Designing a minibinder against endoribonuclease YbeY

The target is the bacterial endoribonuclease YbeY: MRAGGSSGAARPARSGRSRKPRLALHLQVVSRAAPAPAFVQVRRWARTALKGPAEITVRLVGAAEARILNRRYRGRDYAANVLSFPYARRRGLLQGDIVLCAPVIAREALVQGKTVEAHLAHLTVHALLHLQGYDHLRQRDAARMEALEKKLLAKLGYPDPYDASG

The starting binder is: MKTYKIEYKGQTFYIDTDSDDPQEVFISHLKSGSPANKFLTDDDEDDDPSEYTIEYVGEDDDE

Predicted starting complex, target first:
Amino acid sequence: MRAGGSSGAARPARSGRSRKPRLALHLQVVSRAAPAPAFVQVRRWARTALKGPAEITVRLVGAAEARILNRRYRGRDYAANVLSFPYARRRGLLQGDIVLCAPVIAREALVQGKTVEAHLAHLTVHALLHLQGYDHLRQRDAARMEALEKKLLAKLGYPDPYDASG
Amino acid sequence: MKTYKIEYKGQTFYIDTDSDDPQEVFISHLKSGSPANKFLTDDDEDDDPSEYTIEYVGEDDDE
Repeated sequence: MRAGGSSGAARPARSGRSRKPRLALHLQVVSRAAPAPAFVQVRRWARTALKGPAEITVRLVGAAEARILNRRYRGRDYAANVLSFPYARRRGLLQGDIVLCAPVIAREALVQGKTVEAHLAHLTVHALLHLQGYDHLRQRDAARMEALEKKLLAKLGYPDPYDASG
Repeated sequence: MKTYKIEYKGQTFYIDTDSDDPQEVFISHLKSGSPANKFLTDDDEDDDPSEYTIEYVGEDDDE
């Protein structure tokens, strides 16, 4: 729903009220293997995917760090495209870290025919849903989460990430 | 909430904070035990704030 005041200069706020849930977003760009997203873009992705107050770190890393983290925390010896690390909620505040592997994401975007930005947006939204406990539904799963991801990415102006070519 | 851009040892960070002391907020993130921040502190022998630059870049409402 739009807020009133459309006769002013700027367009009104989004569907929420004027008070958005607090979001403390931290972006750490420690790899140049892919173009880093603008901070305002990461904020838009996070606000679209998050339902309540949150403190989120998004860290863009190289393959070596991604591999070390995946081995240490998941027991798997390869550089994953994204890792998420939830922390216990404190007073309803969602806290977590998202680690994105720049070279893997750049390669995947190229292979899948999508922009690096769209692929980063998808993986960030995906990780934020995981942090919020949309993980799955275990057995069912993937299709329902994919539908939600598609919807959220469409609101952000990105194509369906599960379409054959983007 | 205000956003600050920090350059430190060739790396770029952005932080959101209401604090009047964004340097202290950044240092706290470097010293946190989270997996994402652990590699920053493991690589740094000196957490001297004078080794970085900090720039106010905006607020987090419609931008």

All structures and binding effects here are computed, and none of these binders has been made or assayed.

The first variant carries Gln11Lys in the binder's second strand, where glutamine rests against target Val30. Predicted binding is stronger, and this becomes the incumbent. Lysine keeps the Val30 contact, while binder His29 gains a hydrogen bond to target Thr57. Nothing at position 11 itself explains the gain.

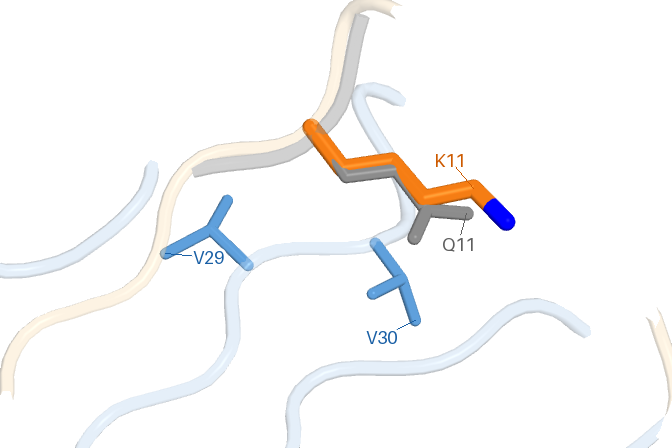
Gln11Lys, with the old side chain in gray, the new one in orange, and target Val29 and Val30 in blue. Only one of the repeated predictions is pictured each time, with dashes for its possible hydrogen bonds; only those that persist from model to model count as bonds in the text.

Further along that strand, Phe13Ile replaces a ring lying across target Gln28 and Val30. The replacement is expected to reduce affinity and is dropped. Isoleucine reaches only Gln28, and binder His29 loses its hydrogen bond to target Thr57. The smaller, branched side chain probably covers the target's strand less well.

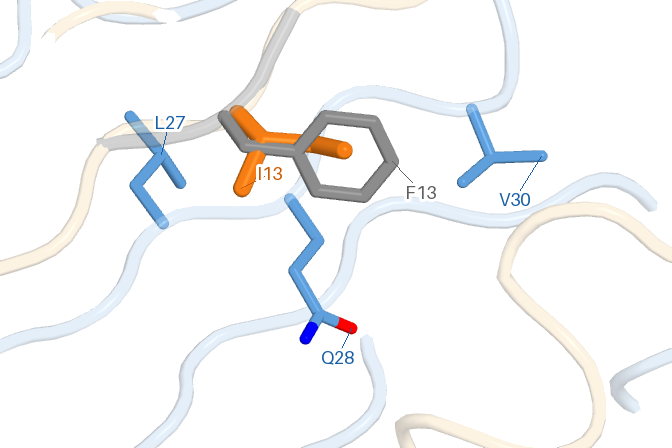
Phe13Ile beside target Leu27, Gln28 and Val30.

Phe13His+Glu63Asp changes the same ring along with the binder's C-terminal residue, which touches target Lys20. Predicted binding is weaker than the incumbent's. Asp63 adds a salt bridge to Lys20, but histidine, like isoleucine, keeps target Gln28 and loses Val30. That points toward position 13, though the paired replacements cannot be separated.

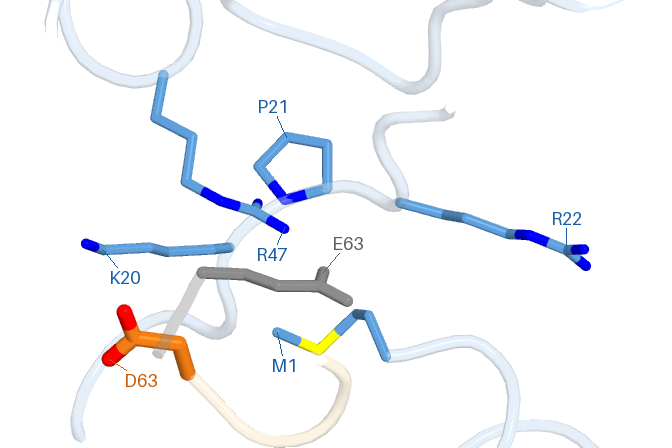
Glu63Asp with target Lys20, Pro21, Arg22 and Arg47.

Met1Ala+Leu40Arg alters the binder's N-terminus, which lies against target Arg22, Leu23 and Ala24, and a second-helix leucine that grazes target Gln28 and Arg59. The pair is expected to reduce affinity, so the incumbent stays. Alanine holds no lasting contact, and Arg40 brings a positive charge close to Arg59. Lost packing, repulsion or both could be responsible.

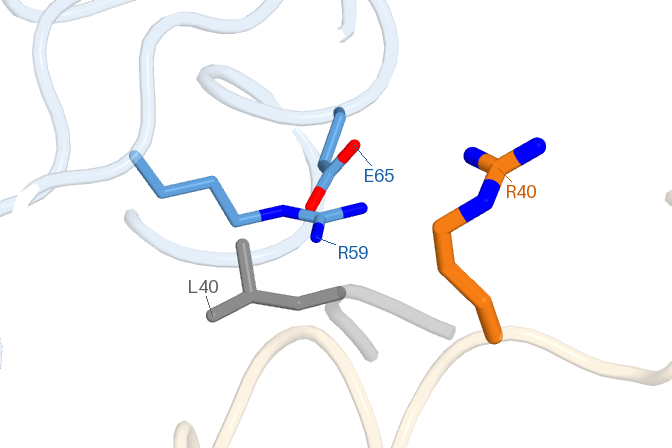
Leu40Arg near target Arg59 and Glu65, with the old binder superimposed on the new pose.

In the binder's second helix, Phe39Val replaces a ring that meets Ile68, Leu69 and Arg72 of the target. Predicted binding is essentially unchanged, and phenylalanine stays. Valine touches only Arg72, which suggests that the hydrophobic contact with the target's helix contributes little.

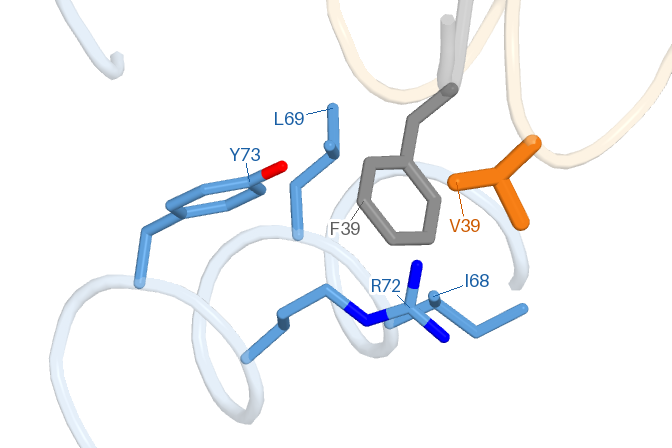
Phe39Val opposite target Ile68, Leu69, Arg72 and Tyr73.

Ser34Arg+Ala36Ile changes a loop serine hydrogen-bonded to target Tyr87 and a second-helix alanine that touches target Asp97. Predicted binding is stronger, and both replacements enter the incumbent. Arg34 lies against Tyr87 and forms a salt bridge with Asp97, while Ile36 extends across target Thr57, Arg59 and Asp97. Charge pairing and fuller coverage of the sheet plausibly both help, but this variant isolates neither.

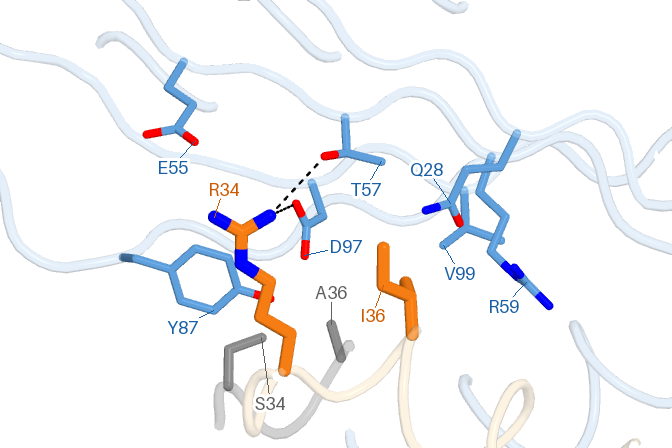
Ser34Arg+Ala36Ile among target Glu55, Thr57, Arg59, Tyr87 and Asp97.

Next comes Phe39Leu+Asp62Trp. Binder Phe39 now sits against target Glu65, Ile68 and Leu69, and Asp62, in the binder's tail, pairs with target Lys20. Expected affinity is about the same, and neither replacement is kept. Leucine preserves the ring's contacts. Tryptophan trades the salt bridge for packing against target Pro21, Arg22 and Arg47, while binder Met1 slips off target Leu23, so gains and losses may cancel.

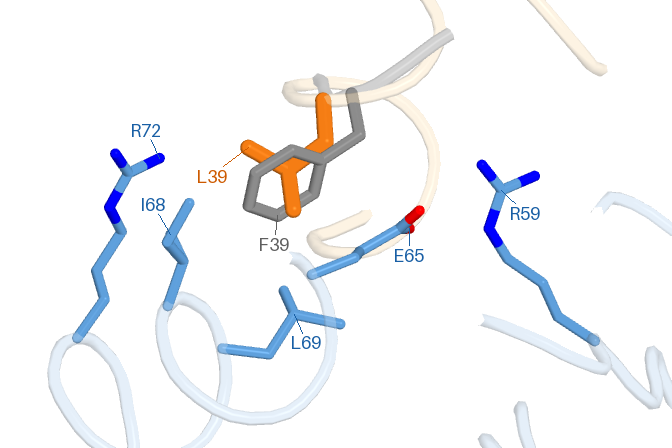
Phe39Leu facing target Glu65, Ile68 and Leu69.

Phe39Arg puts a charge where the binder's ring meets that same target helix. Predicted binding stays level with the incumbent, which is retained. Arginine gives up target Ile68 and Leu69 for a salt bridge with Glu65, and binder Ile36 picks up target Phe85. A polar contact seems to serve here as well as a hydrophobic one.

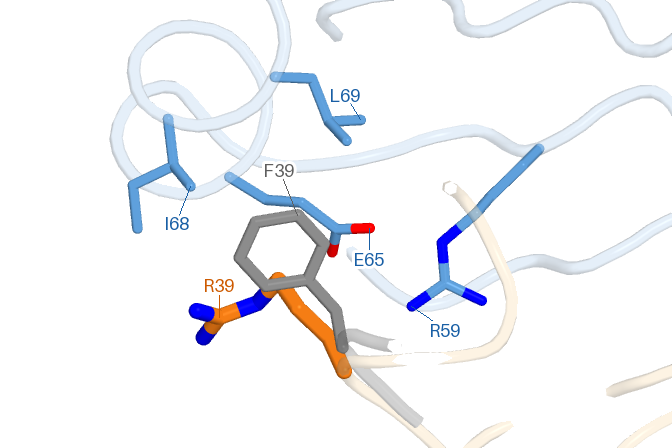
Phe39Arg with target Arg59, Glu65, Ile68 and Leu69.

Leu40Val+Asp47Ile shortens the leucine resting on target Arg59 and replaces a binder loop aspartate with no persistent target contact. Together they are expected to enhance affinity, and both are carried forward. Val40 only brushes Arg59, and Ile47 finds no stable partner. Elsewhere, binder Asp62 gains a salt bridge to target Arg47, and binder Phe13 loses target Val30. These contacts leave the improvement largely unexplained.

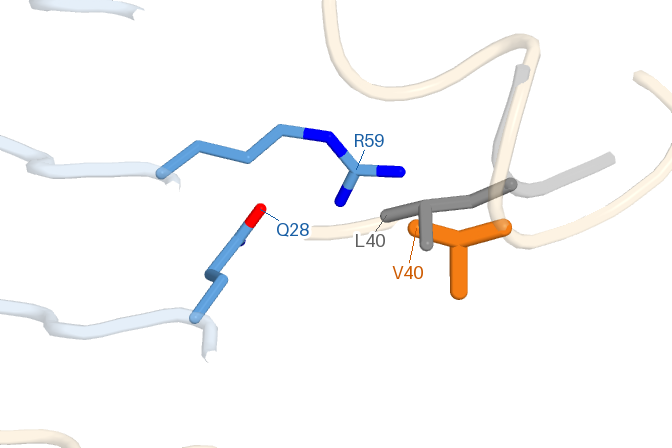
Leu40Val next to target Gln28 and Arg59.

Asp16His falls in the binder's second strand. The aspartate hydrogen-bonds to the backbone of target Leu25, touches target Ala24, Leu25 and Phe39, and forms a salt bridge with target Arg43. Predicted binding is far weaker, and the variant is set aside. The binder shifts, with His16 pairing its backbone with target Leu27 instead. Binder Met1, Thr3 and Asp18 lose their respective links to target Ala24, Arg43 and Arg22. The aspartate probably helps fix the register of the paired strands.

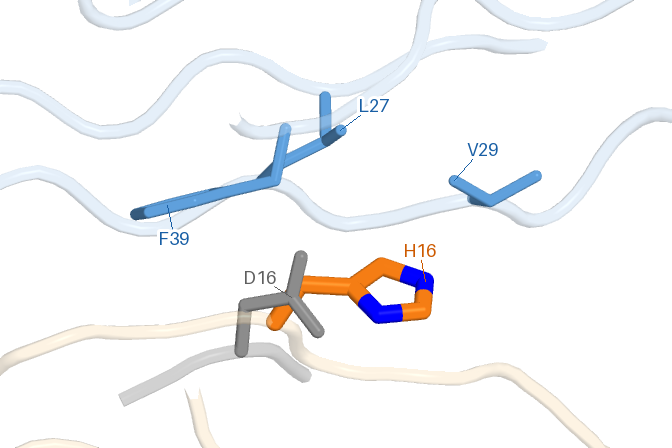
Asp16His with target Leu27, Val29 and Phe39, the old binder overlaid on the new pose.

Phe39Pro puts proline into the binder's second helix, in place of the ring that rests against target Glu65, Ile68 and Leu69. No real change in affinity is expected, and the incumbent keeps its phenylalanine. Proline makes no lasting target contact, though neighboring binder Val40 now touches Glu65. As with valine, leucine and arginine, the result suggests that little depends on the side chain at this position.

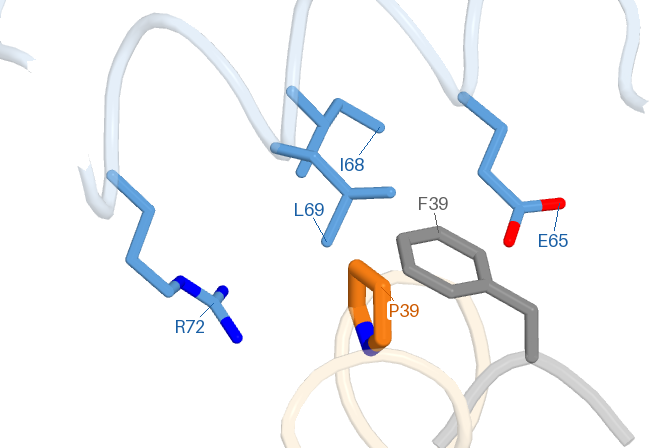
Phe39Pro opposite target Glu65, Ile68, Leu69 and Arg72, with the old binder superimposed on the new pose.

Asp16Tyr+Lys38Trp replaces the strand aspartate that pairs with target Leu25 and Arg43, together with a second-helix lysine that has no settled target partner. This is expected to reduce affinity sharply, and the incumbent stands. The pose moves again: Tyr16 pairs with target Leu27, binder Tyr14 pairs with target Val29, and Trp38 reaches target Gln28 and Arg59. Tryptophan's share is unknown, but the resemblance to Asp16His suggests that a ring cannot stand in for the small carboxylate facing target Arg43.

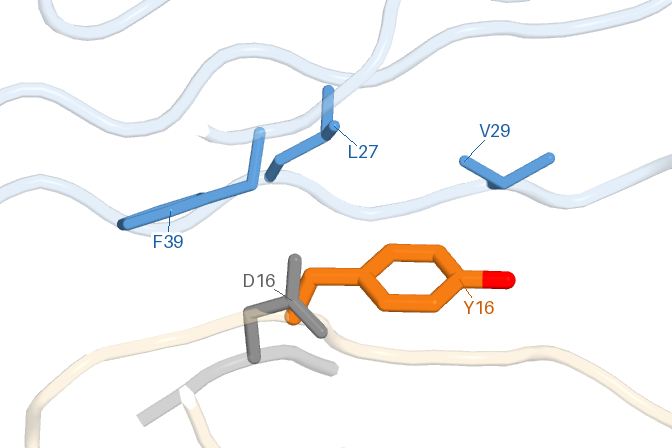
Asp16Tyr with target Leu27, Val29 and Phe39, the old binder overlaid on the new pose.

Lys11Gln restores the starting residue where lysine touches target Val30. Predicted binding is stronger, making this the incumbent. Glutamine keeps Val30 and now hydrogen-bonds to target Arg59. Binder Asn37 also bonds to target Gln28, although binder Asp16 loses some contact with target Ala24 and Leu25. Since the opposite replacement was favored earlier, the preference may depend on the intervening changes, some of which lie beside Arg59.

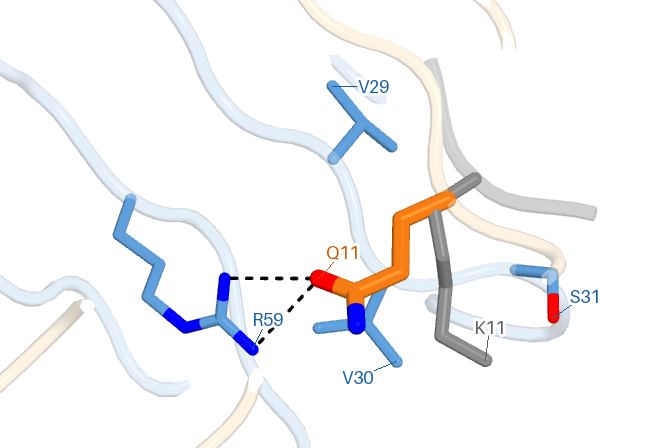
Lys11Gln near target Val29, Val30, Ser31 and Arg59.

Arg34Leu replaces the loop arginine, which now bridges target Glu55 and Asp97 while lying against Tyr87. Much weaker binding is predicted, so arginine stays. Leucine keeps the Tyr87 contact but cannot pair with the carboxylates, which argues that charge is much of arginine's value here.

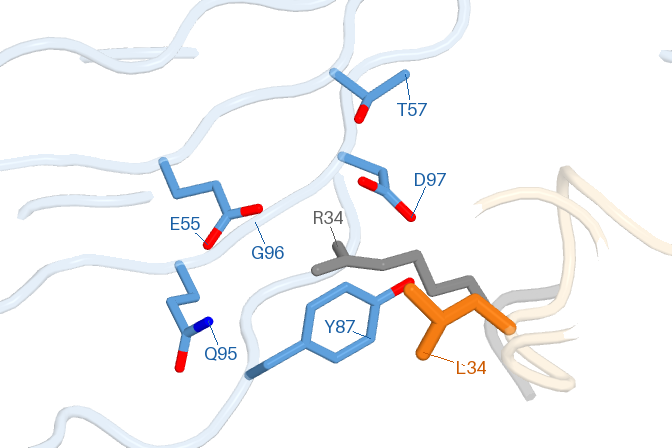
Arg34Leu among target Glu55, Thr57, Tyr87 and Asp97.

Lys38Arg+Tyr52Ile changes a lysine that skims target Tyr73 and a binder loop tyrosine with no sustained target contact. The combination is expected to reduce affinity and is not kept. Arg38 sits near target Arg72, while Ile52 remains unengaged. Repulsion is a plausible cause, though losing the tyrosine could also affect the binder's own fold.

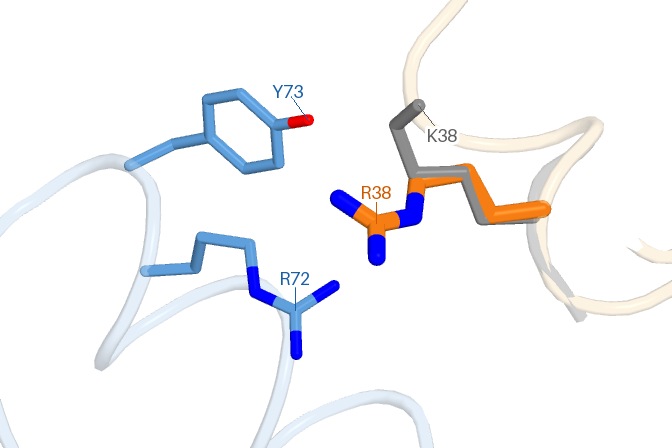
Lys38Arg beside target Arg72 and Tyr73.

Asp18Ser replaces a binder loop residue that forms a salt bridge with target Arg22. Predicted binding hardly moves, and the incumbent is unchanged. Serine hydrogen-bonds to the same arginine, apparently an adequate substitute for the charge pair.

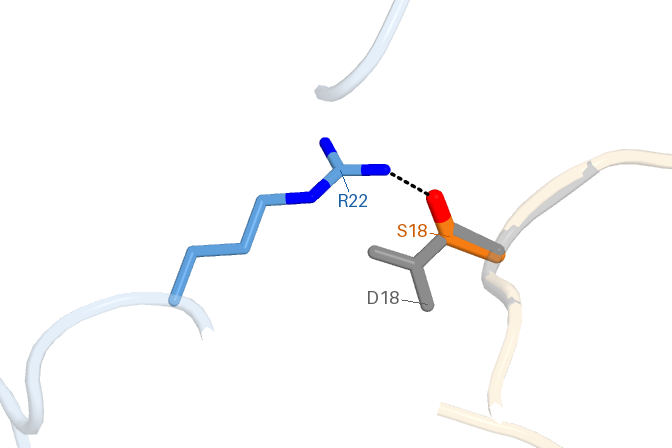
Asp18Ser next to target Arg22.

The best design overall is the incumbent left by Lys11Gln. It differs from the start by Ser34Arg+Ala36Ile+Leu40Val+Asp47Ile, and its predicted binding is far stronger, with a confidently modelled interface.

Its sequence is: MKTYKIEYKGQTFYIDTDSDDPQEVFISHLKSGRPINKFVTDDDEDIDPSEYTIEYVGEDDDE

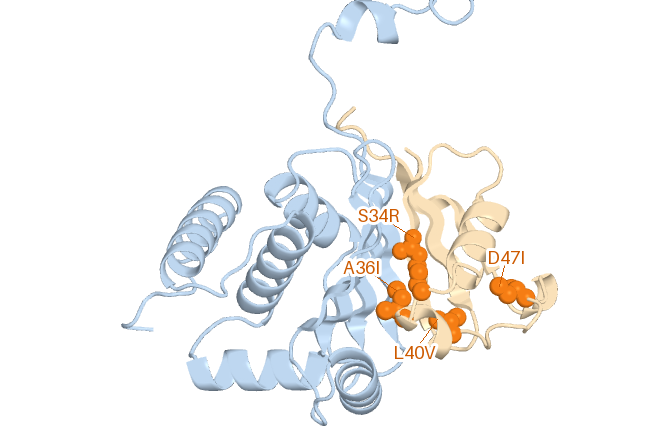
The whole final complex, with the target pale blue, the binder pale orange, and side chains that differ from the start as orange spheres.

The predictions favor a binder that extends the target's sheet, pairing the backbones of its Thr12, Tyr14 and Asp16 with target Val29, Leu27 and Leu25. Along this strand they prefer aspartate at 16, facing target Arg43, and phenylalanine at 13, over target Gln28. Glutamine suits position 11 when it can reach target Arg59. On the face of the sheet, they favor arginine at binder position 34, paired with target Glu55 and Asp97, beside Pro35 against target Tyr73, Phe85 and Tyr87. Binder Ile36, Val40 and Ile47 belong to the favored design, though none was assessed alone.

Binder position 39 accepts very different side chains, and 18 does about as well with serine as with aspartate. The models chiefly disfavor a ring at 16, a hydrophobic replacement for arginine at 34 and a smaller side chain at 13. More tentatively, they argue against trimming binder Met1 or placing arginine at 38 or 40, close to the target's own Arg72 and Arg59.